The target is the DNA protection during starvation protein (Dps) from Bacillota, a member of the ferritin-like family. The binding site is a mostly helical surface that combines aromatic side chains with polar and charged ones, and it includes a short loop and the end of the chain.

Target sequence: MKNVQEVNKYLANLAIWNVKLHNLHFNVVGSQFVPTHEYLESVYDNAFEYYDAVAELLKMKGEEPVVRVSEYLKIASIEELDGRNFSVKEVYEILQGDFKLMSDLALAIRSAADEEDNFALVSLMEDHLAYYEKQLWFLRASLA

Starting binder, a 69-residue minibinder that meets the target with two helices and the loop between them: NDSAEDEKELEELFEQLQPLFKKLWKDGEDDEELNQQIYALMQKFMKAMKKVEAGEKARRAARRAARAQ

Predicted complex (target, then binder):
């Protein structure tokens, strides 16, 4: 497959994002703490499921997933945050940016996979894109 | 059909939530009645999103299987 580096960047993002989402999950404050805390849990559970599926797909295609955190930090485009309190609105704003970044990368990967007739990767990215688009729809409306 | 009903439920919950979030951001977090309304609707909305997404995923898988034949 031609786009192994971009898929490994996406894998690294999912790994780093899982930790970032836990930071937000631990540190969100405000009146809507409980539903936001639960929403963040659903997002990081989803991100880990996606991480596993992407790494398995790389192996099934005879490629090697990047598996070291030190390498993830070098290639990921998700920005980490220091631990601090985050308001619910701020959490939604951060999520909106991260979902857009992940959606853009998944779309690029899908396009490259489609050119190669890599239908397994196209299928996987279509599922990820649908999820990201739904979350972005919710977040955009909630923040308007 | 289950998928059409799931999508309708999601859209109805979304229409209820959107103005409440707008009010929350504008007026702040001191309105306990508003806080409770958003909490209850968010629980239902998150569940509805999962249902709709699962249905969409199943339909994509079915279309892929049909194309392979």
């Amino acid at each position: 497959m031609k786009n192994v580096q971009e898929v490994n960047k996406y894998l690294a993002n999912l790994a780093i994002w899982n930790v970032k989402l836990h930071n937000l999950h631990f540190n969100v404050v405000g009146s809507q703490f409980v539903p936001t805390h639960e929403y963040l849990e659903s997002v990081y559970d989803n991100a880990f499921e996606y991480y596993d599926a992407v790494a398995e797909l790389l192996k099934m295609k005879g490629e090697e997933p990047v598996v070291r955190v030190s390498e993830y930090l070098k290639i990921a485009s998700i920005e980490e945050l220091d631990g601090r309190n985050f308001s619910v609105k701020e959490v939604y704003e951060i999520l909106q940016g991260d979902f857009k970044l992940m959606s853009d990368l998944a779309l690029a990967i899908r396009s490259a996979a489609d050119e190669e007739d890599n239908f397994a990767l196209v299928s996987l990215m279509e599922d990820h894109l649908a999820y990201y688009e739904k979350q972005l729809w919710f977040l955009r409306a909630s923040l308007a | 059909n289950d998928s059409a009903e799931d999508e309708k439920e999601l859209e109805e919950l979304f229409e209820q939530l959107q103005p409440l979030f707008k009010k929350l951001w504008k007026d702040g977090e001191d309105d306990e009645e508003l806080n409770q309304q958003i909490y209850a609707l968010m629980q239902k909305f998150m569940k509805a999103m999962k249902k709709v997404e699962a249905g969409e995923k199943a339909r994509r898988a079915a279309r892929r299987a049909a194309r392979a034949q």

All structures and effects on binding here are computed, and none has been tested in the laboratory. Substitutions are always in the binder, and each mutant is compared with the parent, meaning the best design so far.

## Mutant 1

What does M46L do in the second helix?

Result: Predicted binding is about the same, and the parent stays. Leucine rests against target Tyr39 as methionine does, so either greasy side chain appears to serve.

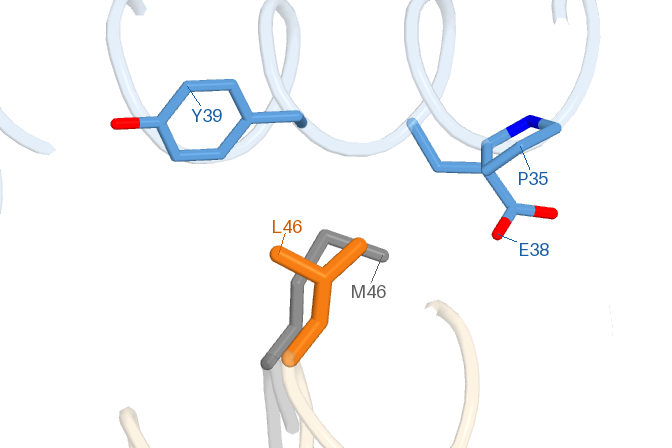
M46L beside target Pro35, Glu38 and Tyr39, with the old side chain gray, the new one orange and target residues blue. Only one of the repeated predictions is pictured each time, with dashes for its possible hydrogen bonds; some don't hold up in repeat predictions, and the text doesn't count them.

## Mutant 2

How does L10V/I38N/R64K compare with the parent?

Result: It is expected to be a much weaker binder. Val10 and Asn38 still meet target Trp137 and Gln32, respectively. Lys64 only grazes target Ser123, losing arginine's hydrogen bonds there and its salt bridges to Glu126 and Asp127. That loss is the most visible, but any of the three substitutions could be responsible.

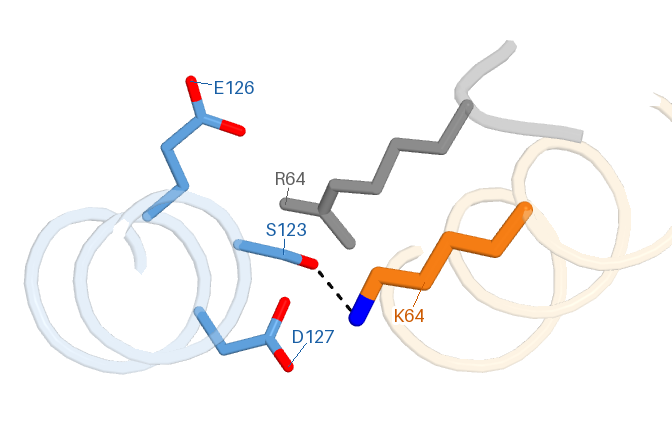
R64K with target Ser123, Glu126 and Asp127.

## Mutant 3

What follows from W25F/N35Y/M42V?

Result: A far weaker binder is expected, and it cannot be placed on the target with confidence. In the parent, Trp25 lies against target Val88, Lys89 and Tyr92 and hydrogen-bonds to the Ser142 backbone, a bond phenylalanine's ring cannot make. Binder Asn35 hydrogen-bonds to target Ser31 and Gln32, while Met42 covers target Pro35 and Phe138. With three sites altered together, the cause is unresolved.

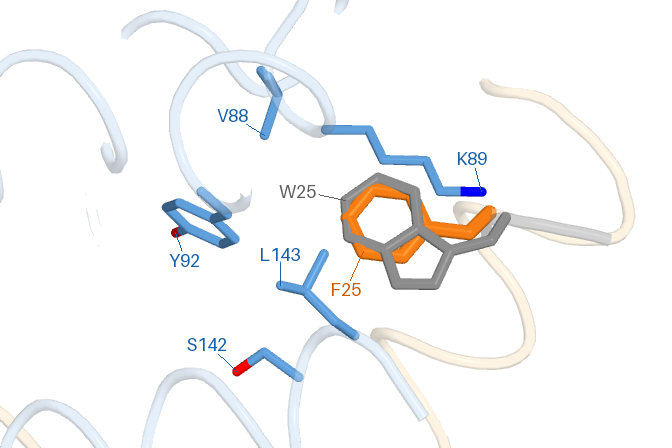
W25F with target Val88, Lys89, Tyr92, Ser142 and Leu143.

## Mutant 4

What is the effect of E29D/Q43M/M46L?

Result: This mutant is expected to be a stronger binder and becomes the parent. In the loop, the shorter Asp29 hydrogen-bonds to target Ser31 itself, where glutamate reached its backbone. Met43 trades glutamine's hydrogen bond to target Glu38 for packing against Glu38 and Pro35, and Leu46 touches Pro35 as well as Tyr39. Better nonpolar cover of the proline may help, although M46L alone was neutral and the other two are not separated.

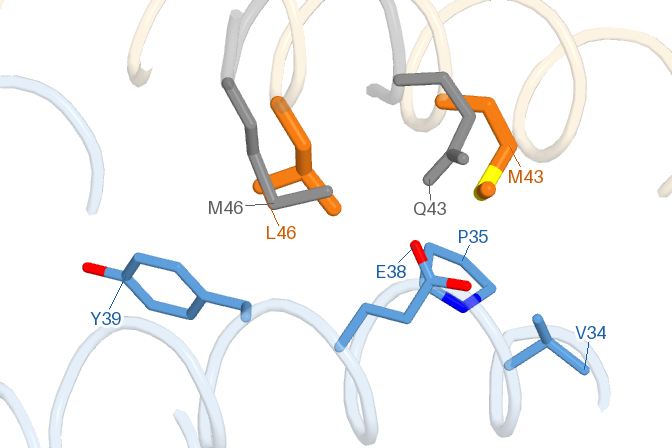
M46L and Q43M with target Val34, Pro35, Glu38 and Tyr39.

## Mutant 5

How does E15K/L41V/M43Q fare?

Result: Expect a weaker binder. Gln43 regains its hydrogen bond to target Glu38 but gives up the packing on Pro35. Binder positions 15 and 41 make no lasting target contact before or after. This fits a preference for methionine at 43, though valine's poorer helix propensity could also matter.

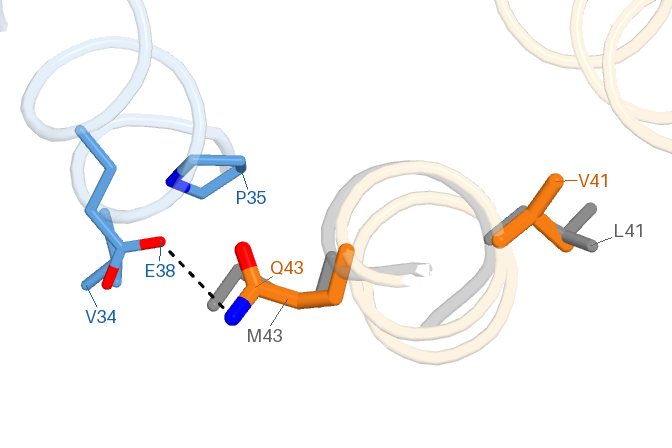
M43Q and L41V with target Val34, Pro35 and Glu38.

## Mutant 6

What happens with L10F/E56S/R60Q?

Result: The expected binding is much weaker. Phe10 presses more closely on target Lys134 and Trp137, while binder Phe45 loses Trp137, perhaps through crowding. Ser56 drops a faint contact with Lys134, and the neutral Gln60 touches target Asp127 without arginine's salt bridge.

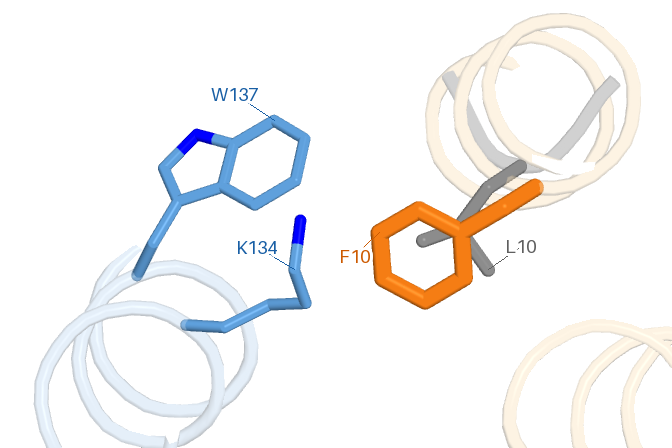
L10F with target Lys134 and Trp137.

## Mutant 7

What does R60A do by itself?

Result: It is expected to bind about as well as the parent, which is retained. Alanine loses the salt bridge and nearly all contact with target Asp127. That ion pair therefore seems dispensable, and its loss alone is unlikely to explain mutant 6.

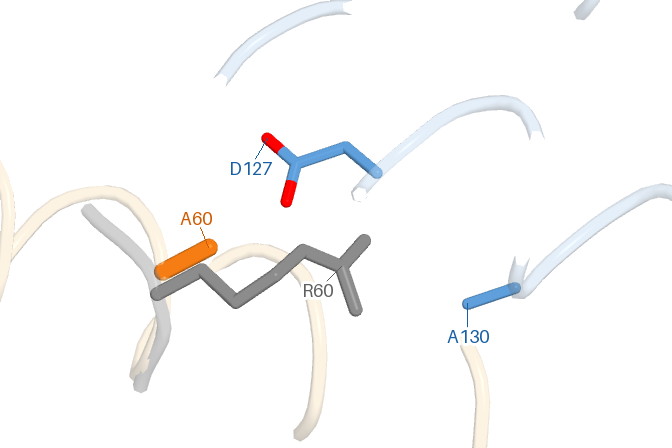
R60A with target Asp127 and Ala130.

## Mutant 8

Where does F21Y/L46N/M49L leave the design?

Result: The mutant is expected to be a weaker binder. Tyr21 keeps phenylalanine's contacts and adds a hydrogen bond to target Tyr92. Asn46 swaps packing on target Pro35 for a hydrogen bond to its backbone, and Leu49 still meets target Tyr39. The new polar groups may not repay the cost of shedding water, but no single substitution is isolated.

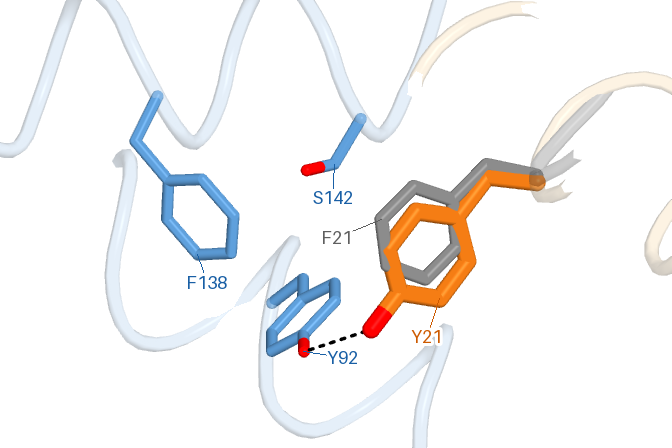
F21Y with target Tyr92, Phe138 and Ser142.

## Mutant 9

What comes of I38Q, in the second helix?

Result: This single substitution gives what is expected to be a much weaker binder. Glutamine touches target Gln32 just as isoleucine does, so the local contacts do not explain the drop. Isoleucine's nonpolar bulk may support the interface or the binder's own fold.

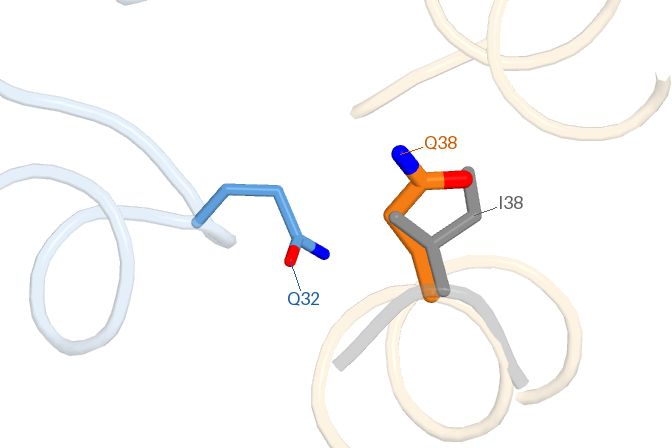
I38Q with target Gln32.

## Mutant 10

How does E53Q affect binding?

Result: Little change is predicted, and the parent stays. Gln53 still lies against target Tyr131 but lacks glutamate's hydrogen bond to Gln135. Neither that bond nor the negative charge appears essential.

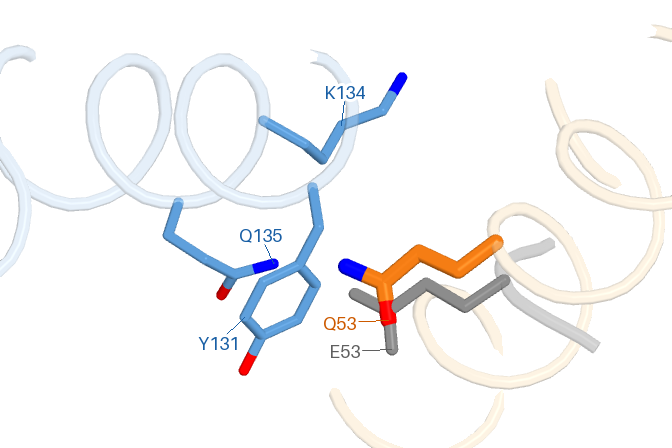
E53Q with target Tyr131, Lys134 and Gln135.

## Mutant 11

What about K22F, in the first helix?

Result: A weaker binder is expected. Both side chains merely brush target Ala144, so the contacts offer no clear reason. The ring may simply be left exposed where a charged residue is more comfortable.

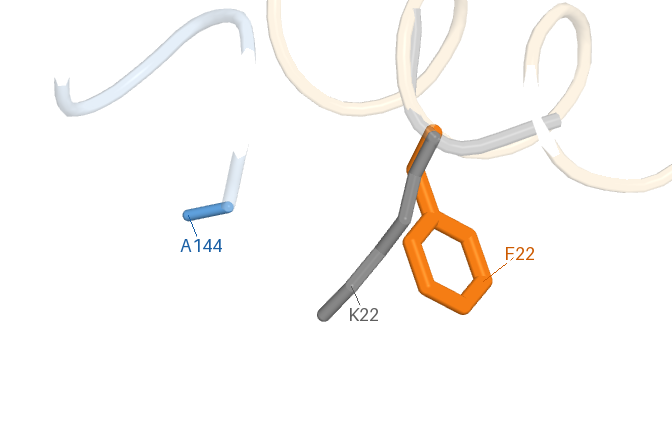
K22F with target Ala144.

## Mutant 12

How does L24F/W25Y/R64Q perform?

Result: It is expected to bind far more weakly. Phe24 settles closer to target Gln32. Tyr25 keeps the hydrogen bond to the target Ser142 backbone but loses Val88 and Tyr92, which tryptophan's larger ring reaches. Gln64 holds target Ser123 without the salt bridge to Asp127. Positions 25 and 64 were each changed in an earlier, much weaker mutant, but neither has been varied alone.

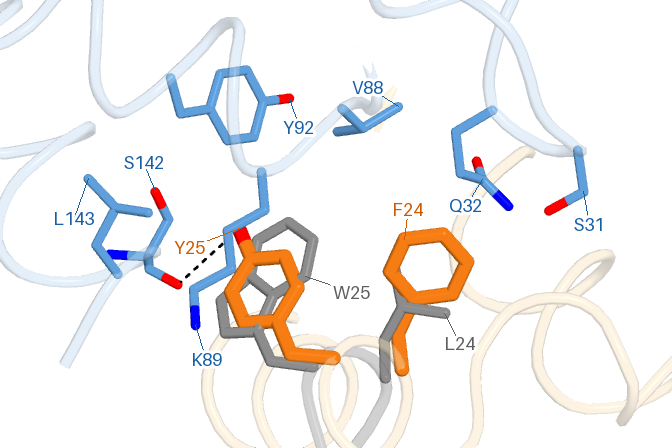
W25Y and L24F with target Ser31, Gln32, Val88, Lys89, Tyr92, Ser142 and Leu143.

## Mutant 13

What does K22M/M43Y/L46V produce?

Result: The prediction is a much weaker binder. Met22, like lysine, hardly reaches target Ala144. Tyr43 only skims target Glu38, and the shorter Val46 keeps target Tyr39, but both lose Pro35. Uncovering the proline is a plausible cause, consistent with mutants 5 and 8.

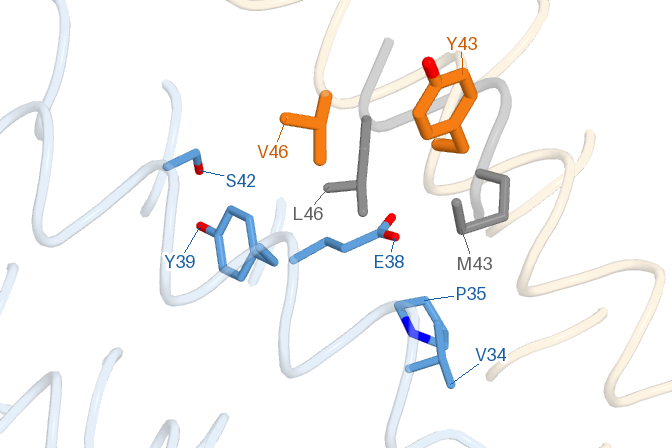
L46V and M43Y with target Val34, Pro35, Glu38, Tyr39 and Ser42.

## Mutant 14

What is the outcome of F21S/L46V/E56D?

Result: This mutant is expected to be a considerably weaker binder. Ser21 loses target Tyr92 and scarcely touches Ser142, both of which phenylalanine covers. Val46 meets target Glu38 and Tyr39 but misses Pro35, while Asp56 remains marginal at Lys134. The lost ring and the shorter side chain at 46 are the likeliest causes.

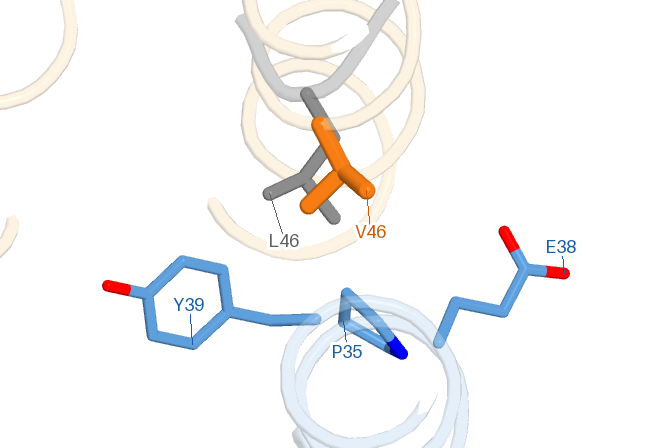
L46V with target Pro35, Glu38 and Tyr39.

## Mutant 15

What does E56Y do in the second helix?

Result: Binding is expected to be essentially unchanged, so the parent is kept. Tyrosine, like glutamate, has only glancing contact with target Lys134. Tolerance of so different a side chain suggests that this position contributes little.

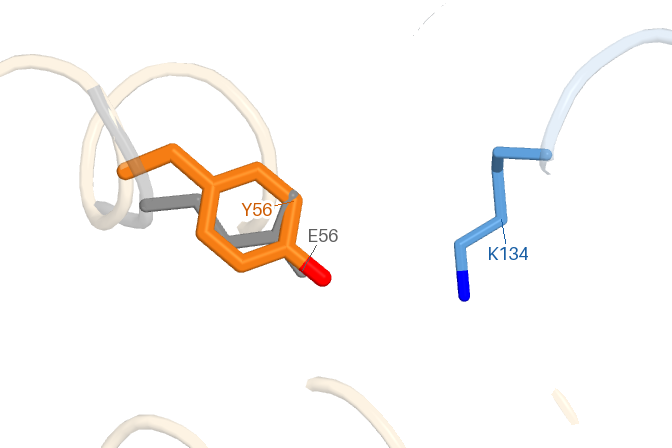
E56Y with target Lys134.

## Mutant 16

How does F14L, in the first helix, compare?

Result: It is expected to be a stronger binder and takes over as the parent. Leucine meets the same target residues as phenylalanine: Trp137, Phe138 and Ala141. The contacts alone do not explain the gain, but a smaller, flexible side chain may fit these rings better. Binder Gln18 loses its hydrogen bond to the Ala141 backbone, which suggests that bond is optional.

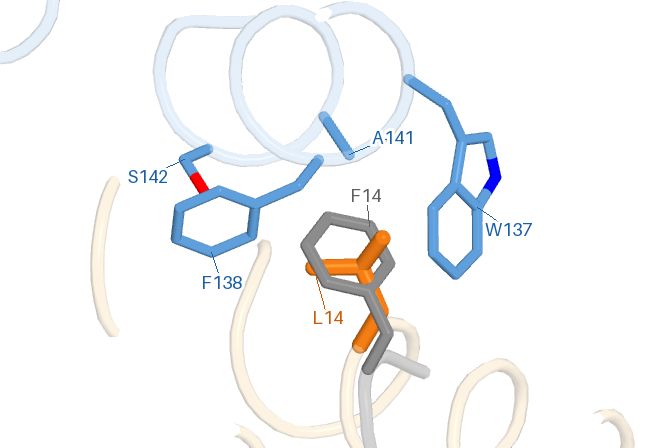
F14L with target Trp137, Phe138, Ala141 and Ser142.

## Mutant 17

What is the effect of I38E?

Result: A much weaker binder is expected. Glutamate loses isoleucine's contact with target Gln32, and binder Asp29 and Asn35 both lose their hydrogen bonds to target Ser31. Asparagine, glutamine and glutamate have now all fared badly here, twice as lone substitutions, pointing to a need for a nonpolar side chain.

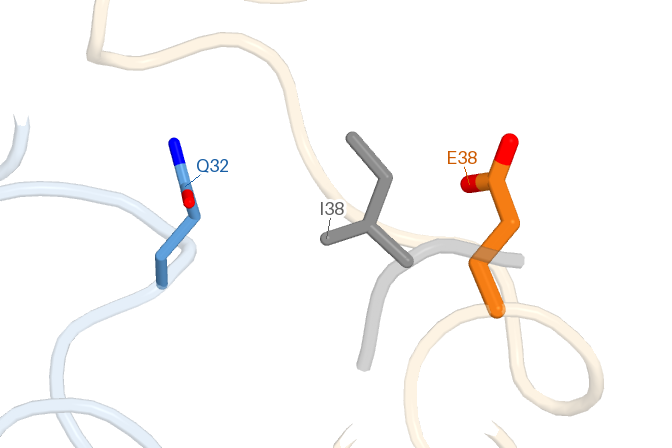
I38E with target Gln32.

## Mutant 18

How does D30G/E53D/R63A fare?

Result: Expected binding is about level with the parent, which stays. Binder positions 30, in the loop, and 63, in the second helix, have no persistent target contact either way. Asp53 gives up only a light touch on target Tyr131.

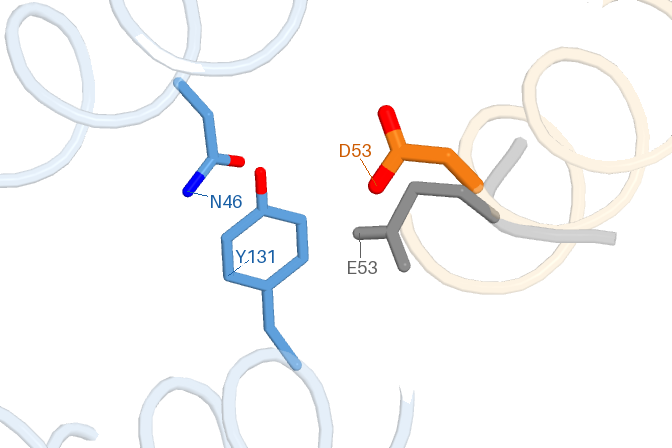
E53D with target Asn46 and Tyr131.

## What the target wants

The best design is mutant 16, which carries F14L/E29D/Q43M/M46L. It is expected to be a much stronger binder than the starting design, and its interface is modelled with confidence.

Final sequence: NDSAEDEKELEELLEQLQPLFKKLWKDGDDDEELNQQIYALMMKFLKAMKKVEAGEKARRAARRAARAQ

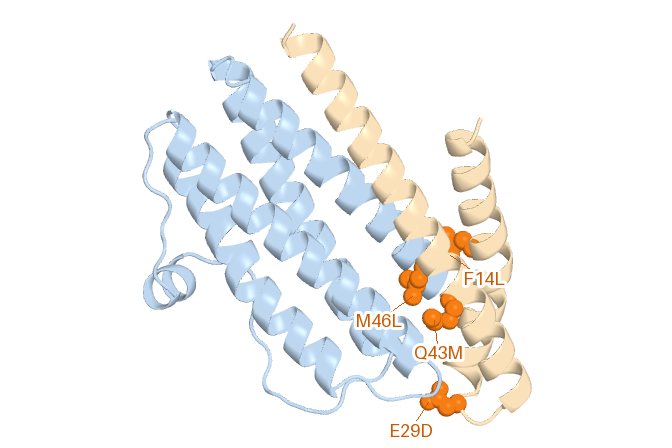
The final complex, with the target pale blue, the binder pale orange and the side chains that differ from the start as orange spheres.

The predictions favor a largely nonpolar interface. Single substitutions give the clearest evidence: binder position 14 prefers leucine to phenylalanine against target Trp137 and Phe138, and position 38 prefers isoleucine to polar residues beside target Gln32.

Combined substitutions suggest keeping large rings, Phe21 and Trp25, against target Tyr92, and covering target Pro35 with Met42, Met43 and Leu46. Binder Leu10 and Phe45 complete the packing on target Trp137. Among polar contacts, binder Asp29 and Asn35 hold target Ser31, and Arg64 pairs with target Ser123 and Asp127, though their individual worth is untested. Binder positions 53, 56 and 60 tolerate change, as do 30 and 63.

The predictions argue against a polar or charged residue at binder position 38 and phenylalanine at 22. With less certainty, they discourage shrinking the rings at 21 and 25 or giving up packing on target Pro35 for an extra hydrogen bond.